# Minibinder variants against a Pseudoalteromonas antitoxin protein

Target sequence: MHTDSDSISFTSTGFKTACNILSLWECSSEQAQRILKLSKTSYHKFNAAPETVKLNNEQLERISCLLNIHHALRCMFSNPENVRKFMKMKNHNDFFAGRSPLEVIEHGEFLELNEVAKRIDALQNNL

Starting binder sequence: MAPERLLKILESDYKKGKKIDWSGKFGPISDEDSPEYKALEAEAESIDAQVIEAAKLLKKLLQ

The predicted pose of the binder on its target:
Amino acid sequence: MHTDSDSISFTSTGFKTACNILSLWECSSEQAQRILKLSKTSYHKFNAAPETVKLNNEQLERISCLLNIHHALRCMFSNPENVRKFMKMKNHNDFFAGRSPLEVIEHGEFLELNEVAKRIDALQNNL
Amino acid sequence: MAPERLLKILESDYKKGKKIDWSGKFGPISDEDSPEYKALEAEAESIDAQVIEAAKLLKKLLQ
């Protein structure tokens, strides 16, 4: 059965993983805060004490998007430098409009993060 | 992205048993024998394991 303990375990593990993904992409602390939709205070508190992590449903969806993006890129690229390069590479598709995937998500809009996750997942699945 | 969909994607890719190599599209950037490359690969591999752990917790939560 679902319990508060199970939800706390996912949010703690998911938060730490999401932060490590963002660090791999060389995101700043401020970018990570915006992408995760966390205040500066909450972001630093949660990093110092991951067992205290409490996230709303949208924030959990944001984490799920980040996990999926990382997984898809790792499936696509054997060289981890290309995972990072893809995130920083300008894309001229109509949706990206000359922005890189990182530029699209770094301002913290959920719909943009979700769409980037969908598009990268679709690339991996169409191979 | 719904957590159940993420788990389905990860389980499907694990069953396939290999990564698809796009390195010919972007090419290698660094010497793969360098300490910098090896450290980055270790970091990425550690995150891969963390993602799998997080997905298992999601599956448990959704039951």

The target was an antitoxin Xre/MbcA/ParS-like toxin-binding domain-containing protein from Pseudoalteromonas, possibly a single domain of it. The 63-residue binder had two helices joined by a long loop. Its second helix ran from target Pro80 and Glu81, past Arg74 and His70, to a nonpolar patch around Phe10 and Leu67. Its loop covered target Cys75, Met76, Phe77 and nearby residues. All structures and binding effects here came from computation, not experiment.

## 1. S30N/D48W/L57F

The S30N/D48W/L57F variant was predicted to bind far less avidly than the starting design, which remained the incumbent. Binder Asp48 had hydrogen-bonded to target His70 and formed a salt bridge with Arg74, a charge pairing that tryptophan cannot supply. Binder Ser30 had hydrogen-bonded to target Glu81, and binder Leu57 had rested against target Ser9, Phe10 and Thr13. The variant could not be placed reliably, and any of these edits may have contributed.

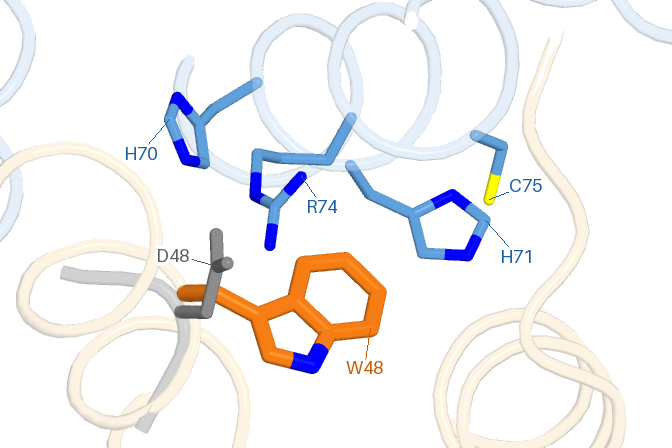
D48W near target His70, His71, Arg74 and Cys75, with the old side chain gray, the new one orange and target residues blue. Dashes in these pictures mark polar contacts in a single prediction; the discussion ignores those that don't recur across predictions.

## 2. D13L

With D13L, predicted binding improved, and this variant became the incumbent. Both aspartate and leucine at this first-helix position only grazed target His71, so local contacts did not explain the gain. Elsewhere, binder Arg5 settled against target Cys65 and Asn68, and the backbone of binder Pro28 hydrogen-bonded to target Lys85. Leucine favors helices more than aspartate does, so the benefit may have been indirect.

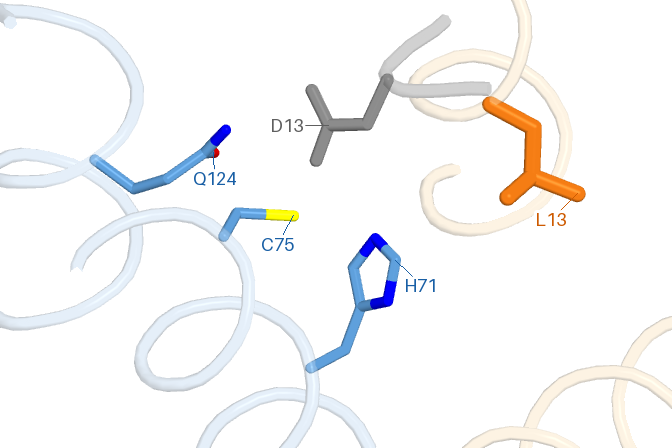
D13L with target His71, Cys75 and Gln124.

## 3. S12N

Carrying S12N, the binder was expected to bind about as well as the incumbent, and Ser12 was retained. This first-helix serine had hydrogen-bonded to target His71, whereas asparagine found no lasting partner. A new hydrogen bond from the backbone of binder Ala2 to target Ser64 may have compensated, or the original bond may have mattered little.

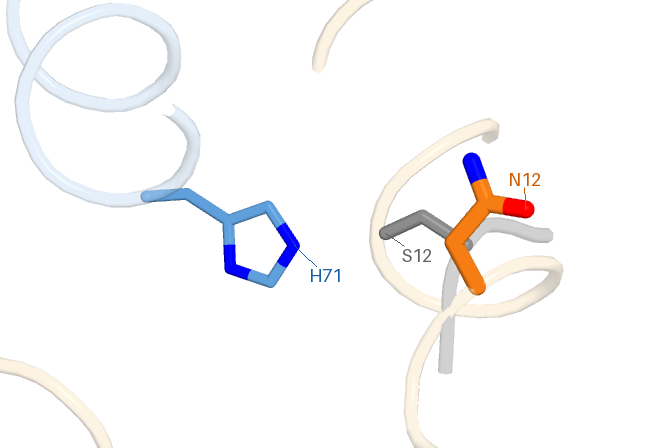
S12N beside target His71.

## 4. K15E/A44F/L57H

The K15E/A44F/L57H variant was predicted to bind much less avidly than the incumbent and was dropped. No dependable complex emerged. Binder Lys15, in the loop, had made no stable contact, while second-helix Ala44 had sat against target Arg74. Phenylalanine may have been too bulky there, or histidine a poor substitute for binder Leu57 beside target Phe10, but the effects were not separated.

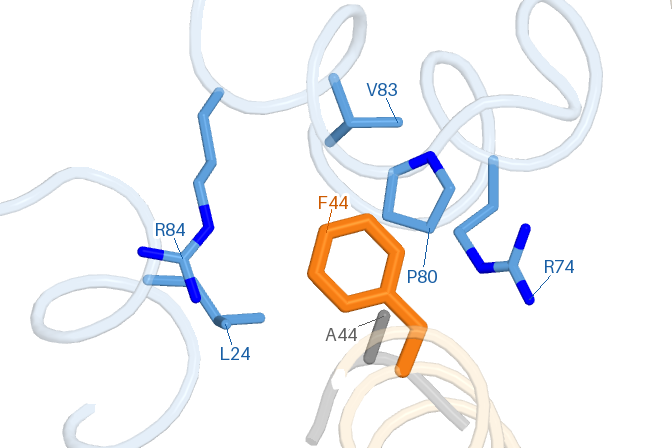
A44F among target Leu24, Arg74, Pro80, Val83 and Arg84.

## 5. F26L

With F26L, modelled binding held, and the incumbent stayed. In the binder loop, Phe26 had contacted target Phe77, Asn82, Lys85, Phe86 and Met89. Leucine lost the Phe86 contact and a backbone hydrogen bond to Lys85 but kept the rest. A smaller hydrophobic side chain apparently covered this patch adequately without an aromatic ring.

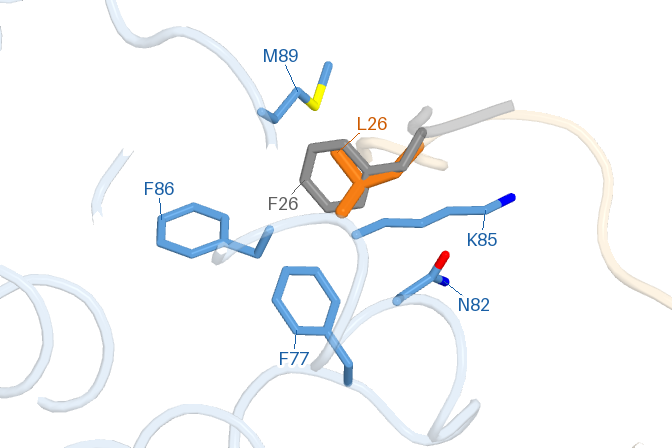
F26L with target Phe77, Asn82, Lys85, Phe86 and Met89.

## 6. P3K/I29Y/L58A

Carrying P3K/I29Y/L58A, the design was predicted to be a stronger binder, and all three edits were kept. Loop residue Ile29 had only brushed target Asn79, Glu81 and Asn82. Tyrosine, offering a broad ring and a hydroxyl, lay against these and Lys85 and hydrogen-bonded to Asn82.

In the binder helices, position 3 exchanged contact with target Leu60 for Phe10, and the smaller Ala58 still reached target Phe10. Binder Ala2 also gained contacts with target Leu60 and Glu61. The credit could not be divided among the edits.

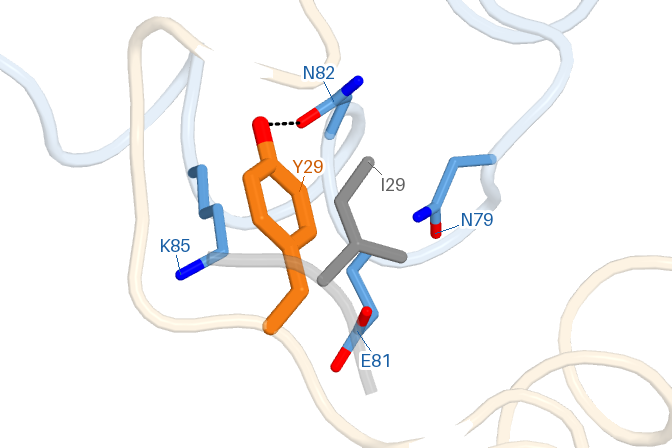
I29Y with target Asn79, Glu81, Asn82 and Lys85.

## 7. G17K

The G17K variant was expected to bind much as the incumbent did and was not adopted. Binder Gly17, in the loop, had no persistent target contact. The longer lysine reached target Gln124, but that added contact seemed to be worth little.

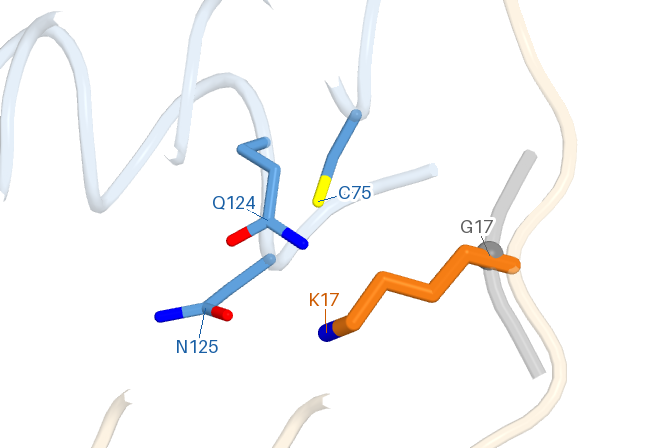
G17K near target Cys75, Gln124 and Asn125.

## 8. G17K/A54V

With G17K/A54V, computed binding improved, and both edits entered the incumbent. On the second helix, Ala54 had scarcely reached target Phe10, Thr13 and Leu67. Valine fitted against all of them and Gly14, while binder Lys17 only skimmed target Gln124 and Asn125.

Since G17K alone had been neutral, the gain most likely came from valine filling a largely nonpolar gap. It came despite binder Arg5 losing a hydrogen bond to target Asn68 and binder Leu57 losing contact with target Thr13.

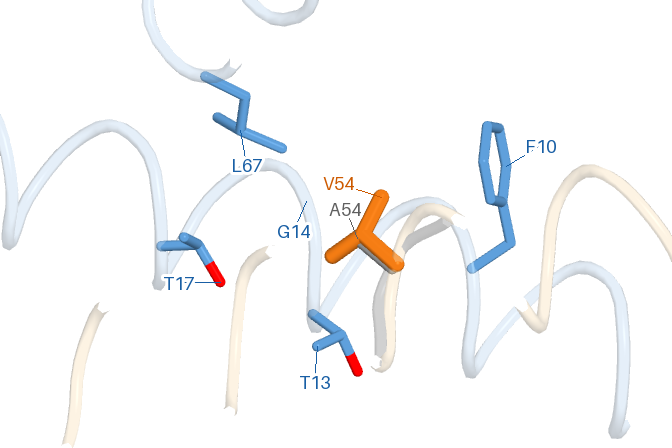
A54V among target Phe10, Thr13, Gly14, Thr17 and Leu67.

## 9. I20R/Y29P/L57E

Carrying I20R/Y29P/L57E, the binder was predicted to be about equal to the incumbent, which was retained. In the loop, Arg20 preserved the backbone pairing with target Met76, traded packing against Leu127 for Met76 and Phe77, and hydrogen-bonded to the Leu123 backbone. Binder Pro29 kept target Asn79 but lost Asn82. On the second helix, Glu57 stayed against target Ser9 and Phe10 and added hydrogen bonds to both. Neighboring loop contacts also shifted, so gains and losses may have cancelled.

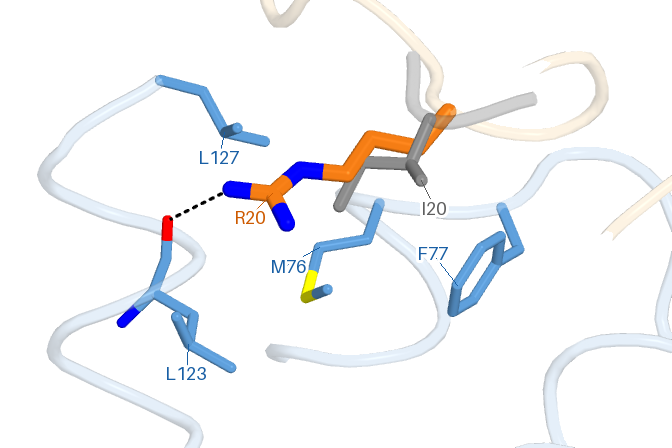
I20R with target Met76, Phe77, Leu123 and Leu127.

## 10. K15T/S30G/L62E

The K15T/S30G/L62E variant was predicted to bind far less avidly than the incumbent and was set aside. Its position on the target was uncertain. Neither binder Lys15 nor Leu62 had held a stable contact, whereas loop residue Ser30 had hydrogen-bonded to target Glu81 through both backbone and side chain. Glycine removes the hydroxyl and loosens the backbone, making S30G the likeliest cause, though it was not isolated.

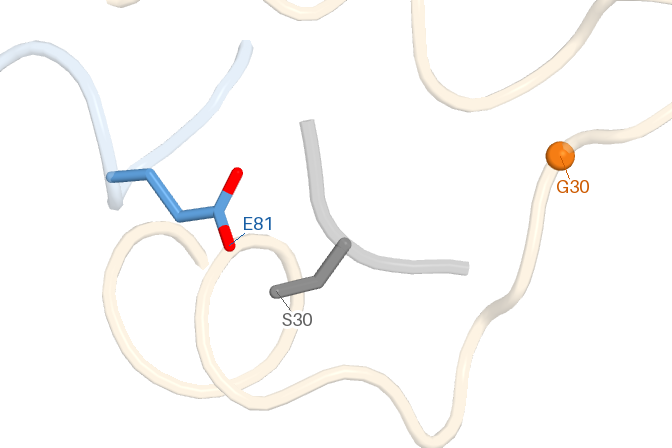
S30G beside target Glu81, with the variant laid onto the earlier design's pose.

## 11. K17E/Y37F/A58L

With K17E/Y37F/A58L, predicted binding worsened sharply, and the incumbent stood. There was no trustworthy bound model to inspect. Binder Lys17 had been marginal to the interface, while second-helix Tyr37 and Ala58 had touched target Pro80 and Phe10, respectively. Leucine had fitted at position 58 in the starting design, but might now have crowded the space shared with binder Val54. The charge reversal and lost hydroxyl remained possible causes too.

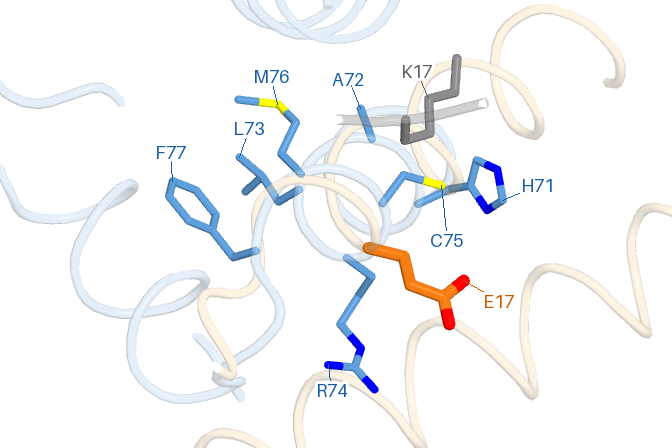
K17E with target residues His71 through Phe77, the variant superposed on the earlier design's pose.

## 12. K15P

Carrying K15P, the design was expected to be a weaker binder than the incumbent, so Lys15 stayed. Proline touched target Cys75, where lysine had had no regular partner. Other contacts appeared too, but binder Tyr29 lost target Asn79 and binder Leu61 lost target His2. Proline's restricted backbone may have shifted the loop unfavorably, though the contacts alone gave no clear explanation.

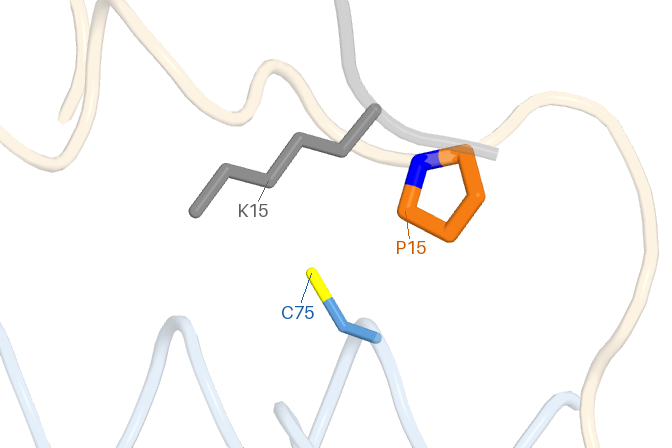
K15P beside target Cys75, with the old binder laid onto the new pose.

## 13. K3P/S30G

The K3P/S30G variant was predicted to bind much less avidly than the incumbent and was discarded. It had no reliable bound arrangement. First-helix Lys3 had no lasting target contact in the incumbent, and earlier designs had accommodated proline there. Suspicion therefore fell again on the loss of binder Ser30 and its hydrogen bonding to target Glu81, although proline could have added to the cost.

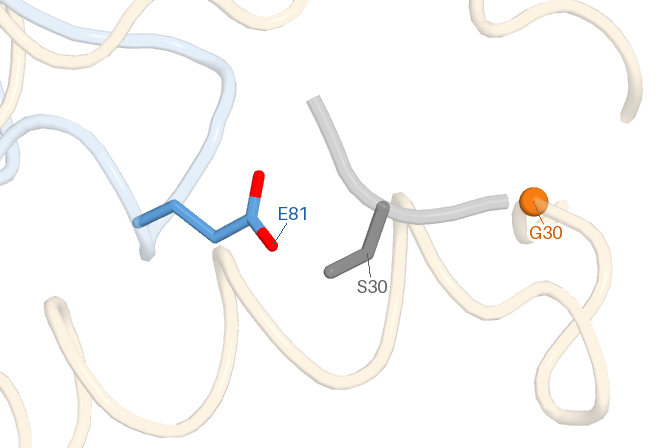
S30G and target Glu81, with the variant overlaid on the earlier design's pose.

## 14. K3P/Y29I

With K3P/Y29I, modelled binding worsened, and neither edit was kept. Binder Pro3 gained a contact with target Phe10, while Ile29 stayed against target Asn79 but lacked tyrosine's contact with Asn82. The decline suggested that Lys3, Tyr29 or both were useful. Because this K3P variant still formed a defined complex, it also supported a role for S30G in the preceding, larger loss.

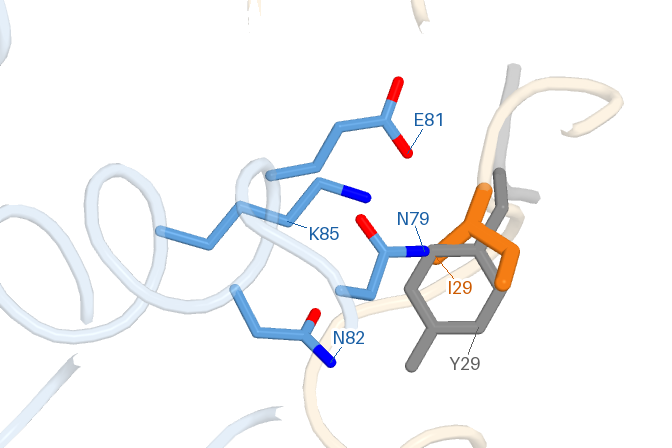
Y29I with target Asn79, Glu81, Asn82 and Lys85.

## 15. K15R/F26Y/A44M

Carrying K15R/F26Y/A44M, the binder was predicted to be weaker than the incumbent and was not carried forward. Binder Arg15, like lysine, made no stable contact. Tyr26 retained only target Met89 from the patch that phenylalanine had covered, perhaps because its hydroxyl suited those largely nonpolar surroundings poorly. Binder Met44 kept target Arg74 and added Leu24, Pro80 and Val83, but whether that extra bulk helped or hurt was unresolved.

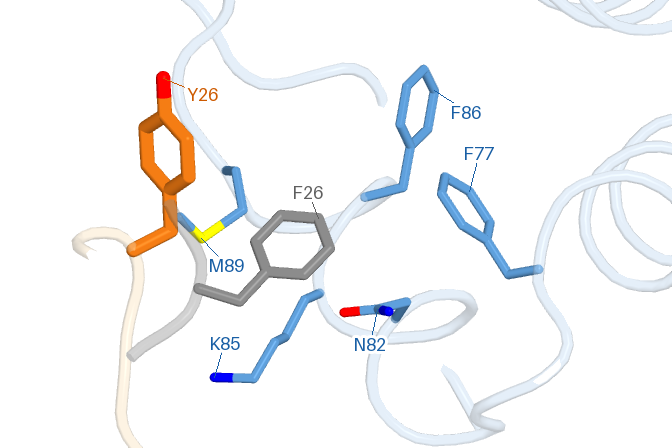
F26Y among target Phe77, Asn82, Lys85, Phe86 and Met89.

## 16. Y29S/A58L

The Y29S/A58L variant was expected to bind far less avidly than the incumbent, which remained in place. The complex could not be modelled with confidence. Serine removed the binder ring that had lain against target Asn79 and Asn82, while leucine again added bulk beside target Phe10. Since a variant lacking Tyr29 had held level earlier, crowding at position 58 was plausible, though unproven.

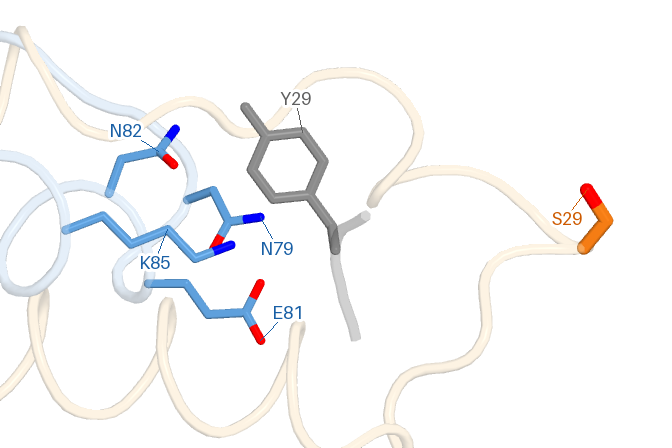
Y29S near target Asn79, Glu81, Asn82 and Lys85, with the variant laid onto the earlier design's pose.

## 17. R5D/Y29L/L61F

With R5D/Y29L/L61F, computed binding fell steeply, and the edits were dropped. First-helix Arg5 had formed a salt bridge with target Glu61 and a hydrogen bond to Asn114. Aspartate instead put a negative charge near Glu61, probably replacing attraction with repulsion. Binder Leu29 kept only target Asn79. Near the end of the second helix, Phe61 touched only target Ser7, where leucine had also reached His2, Asp6 and Phe10. All three edits could have contributed.

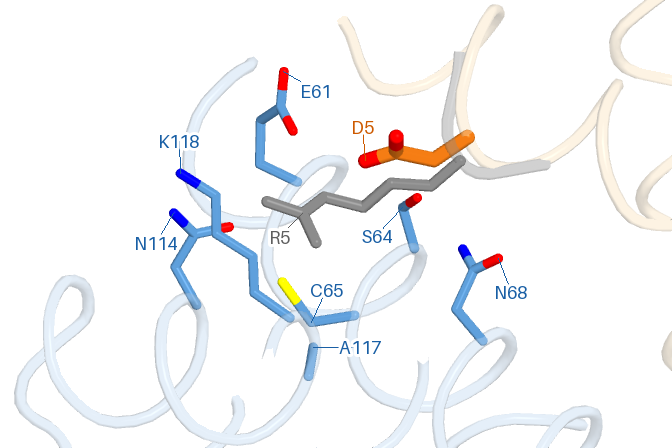
R5D with target Glu61, Ser64, Cys65, Asn68 and Asn114.

## 18. M1I/L13F/Y29R

Carrying M1I/L13F/Y29R, the design was predicted to bind more weakly, and the incumbent was unchanged. Ile1, at the binder's amino terminus, made fuller contact with target Glu61, and binder Phe13, like leucine, hardly met target His71. Binder Arg29 kept target Asn79 and hydrogen-bonded to Ser78 but lost Asn82. Binder Pro28 also lost its bond to target Lys85, and binder Lys19 approached the like-charged target Arg74. These loop changes may have accounted for the decline.

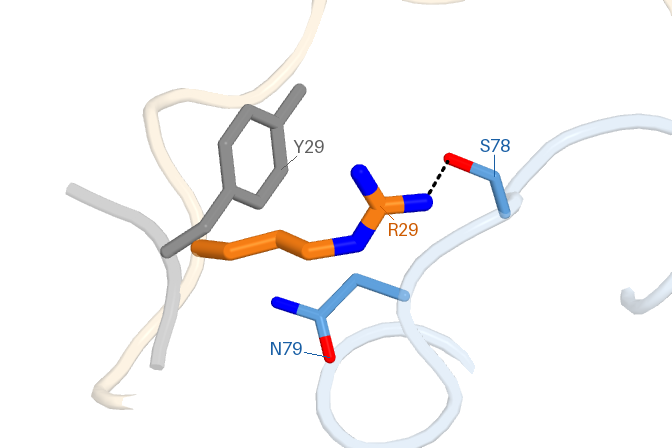
Y29R beside target Ser78 and Asn79, with the old binder superposed on the new pose.

## 19. E45N/A58L

The E45N/A58L variant was predicted to bind far less avidly than the incumbent and was rejected. No convincing placement was found. On the second helix, Glu45 had only grazed target Arg74, whereas Ala58 had sat directly against target Phe10. Weaker attraction to that arginine could have mattered, but every variant combining binder Leu58 with Val54 had suffered a large loss, which pointed toward crowding.

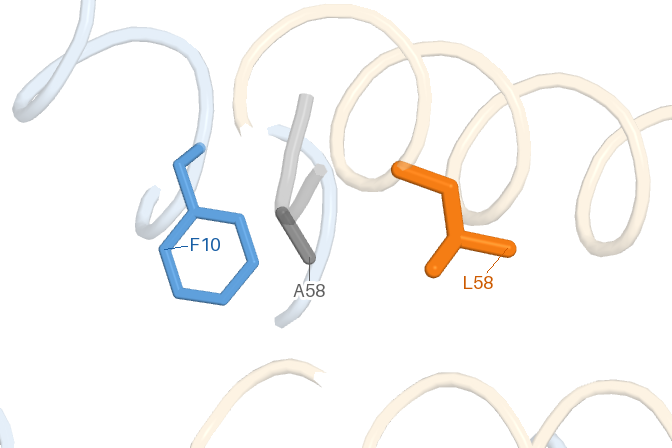
A58L beside target Phe10, with the variant overlaid on the earlier design's pose.

## The final design

The best design overall was variant 8, which carried P3K/D13L/G17K/I29Y/A54V/L58A relative to the start. It was predicted to bind far better than the starting design, with a confidently modelled interface.

Final binder sequence: MAKERLLKILESLYKKKKKIDWSGKFGPYSDEDSPEYKALEAEAESIDAQVIEVAKLAKKLLQ

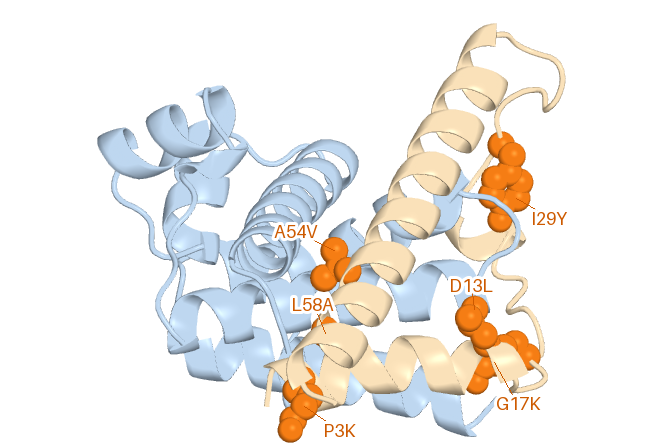
The whole final complex, with the target pale blue, the binder pale orange and side chains that differ from the start as orange spheres.

## What the predictions favored

Around target Phe10 and Leu67, the predictions favored nonpolar side chains of well-matched size: valine at binder position 54 and alanine at 58, surrounded by Leu6, Val51 and Leu61. Further along, binder Ile47 lay against target Ile21 and Leu24. In the binder loop, Trp22 and Phe26 covered target Phe77, with leucine an adequate substitute at 26. Tyrosine at 29 suited target Asn79 and Asn82 without being indispensable, and leucine at 13 was preferred to aspartate despite little direct contact.

The favored design also paired binder Arg5 with target Glu61, binder Ser30 with target Glu81, and binder Asp48 with target His70 and Arg74. These sites appeared to call for a positive charge, a small hydroxyl-bearing residue and a negative charge, respectively, although none was edited alone.

The predictions argued directly against proline at binder position 15. On the less direct evidence of combined edits, they also disfavored Leu58 alongside Val54, glycine or asparagine at 30, aspartate at 5, tyrosine at 26, and bulky replacements at 44 or 48.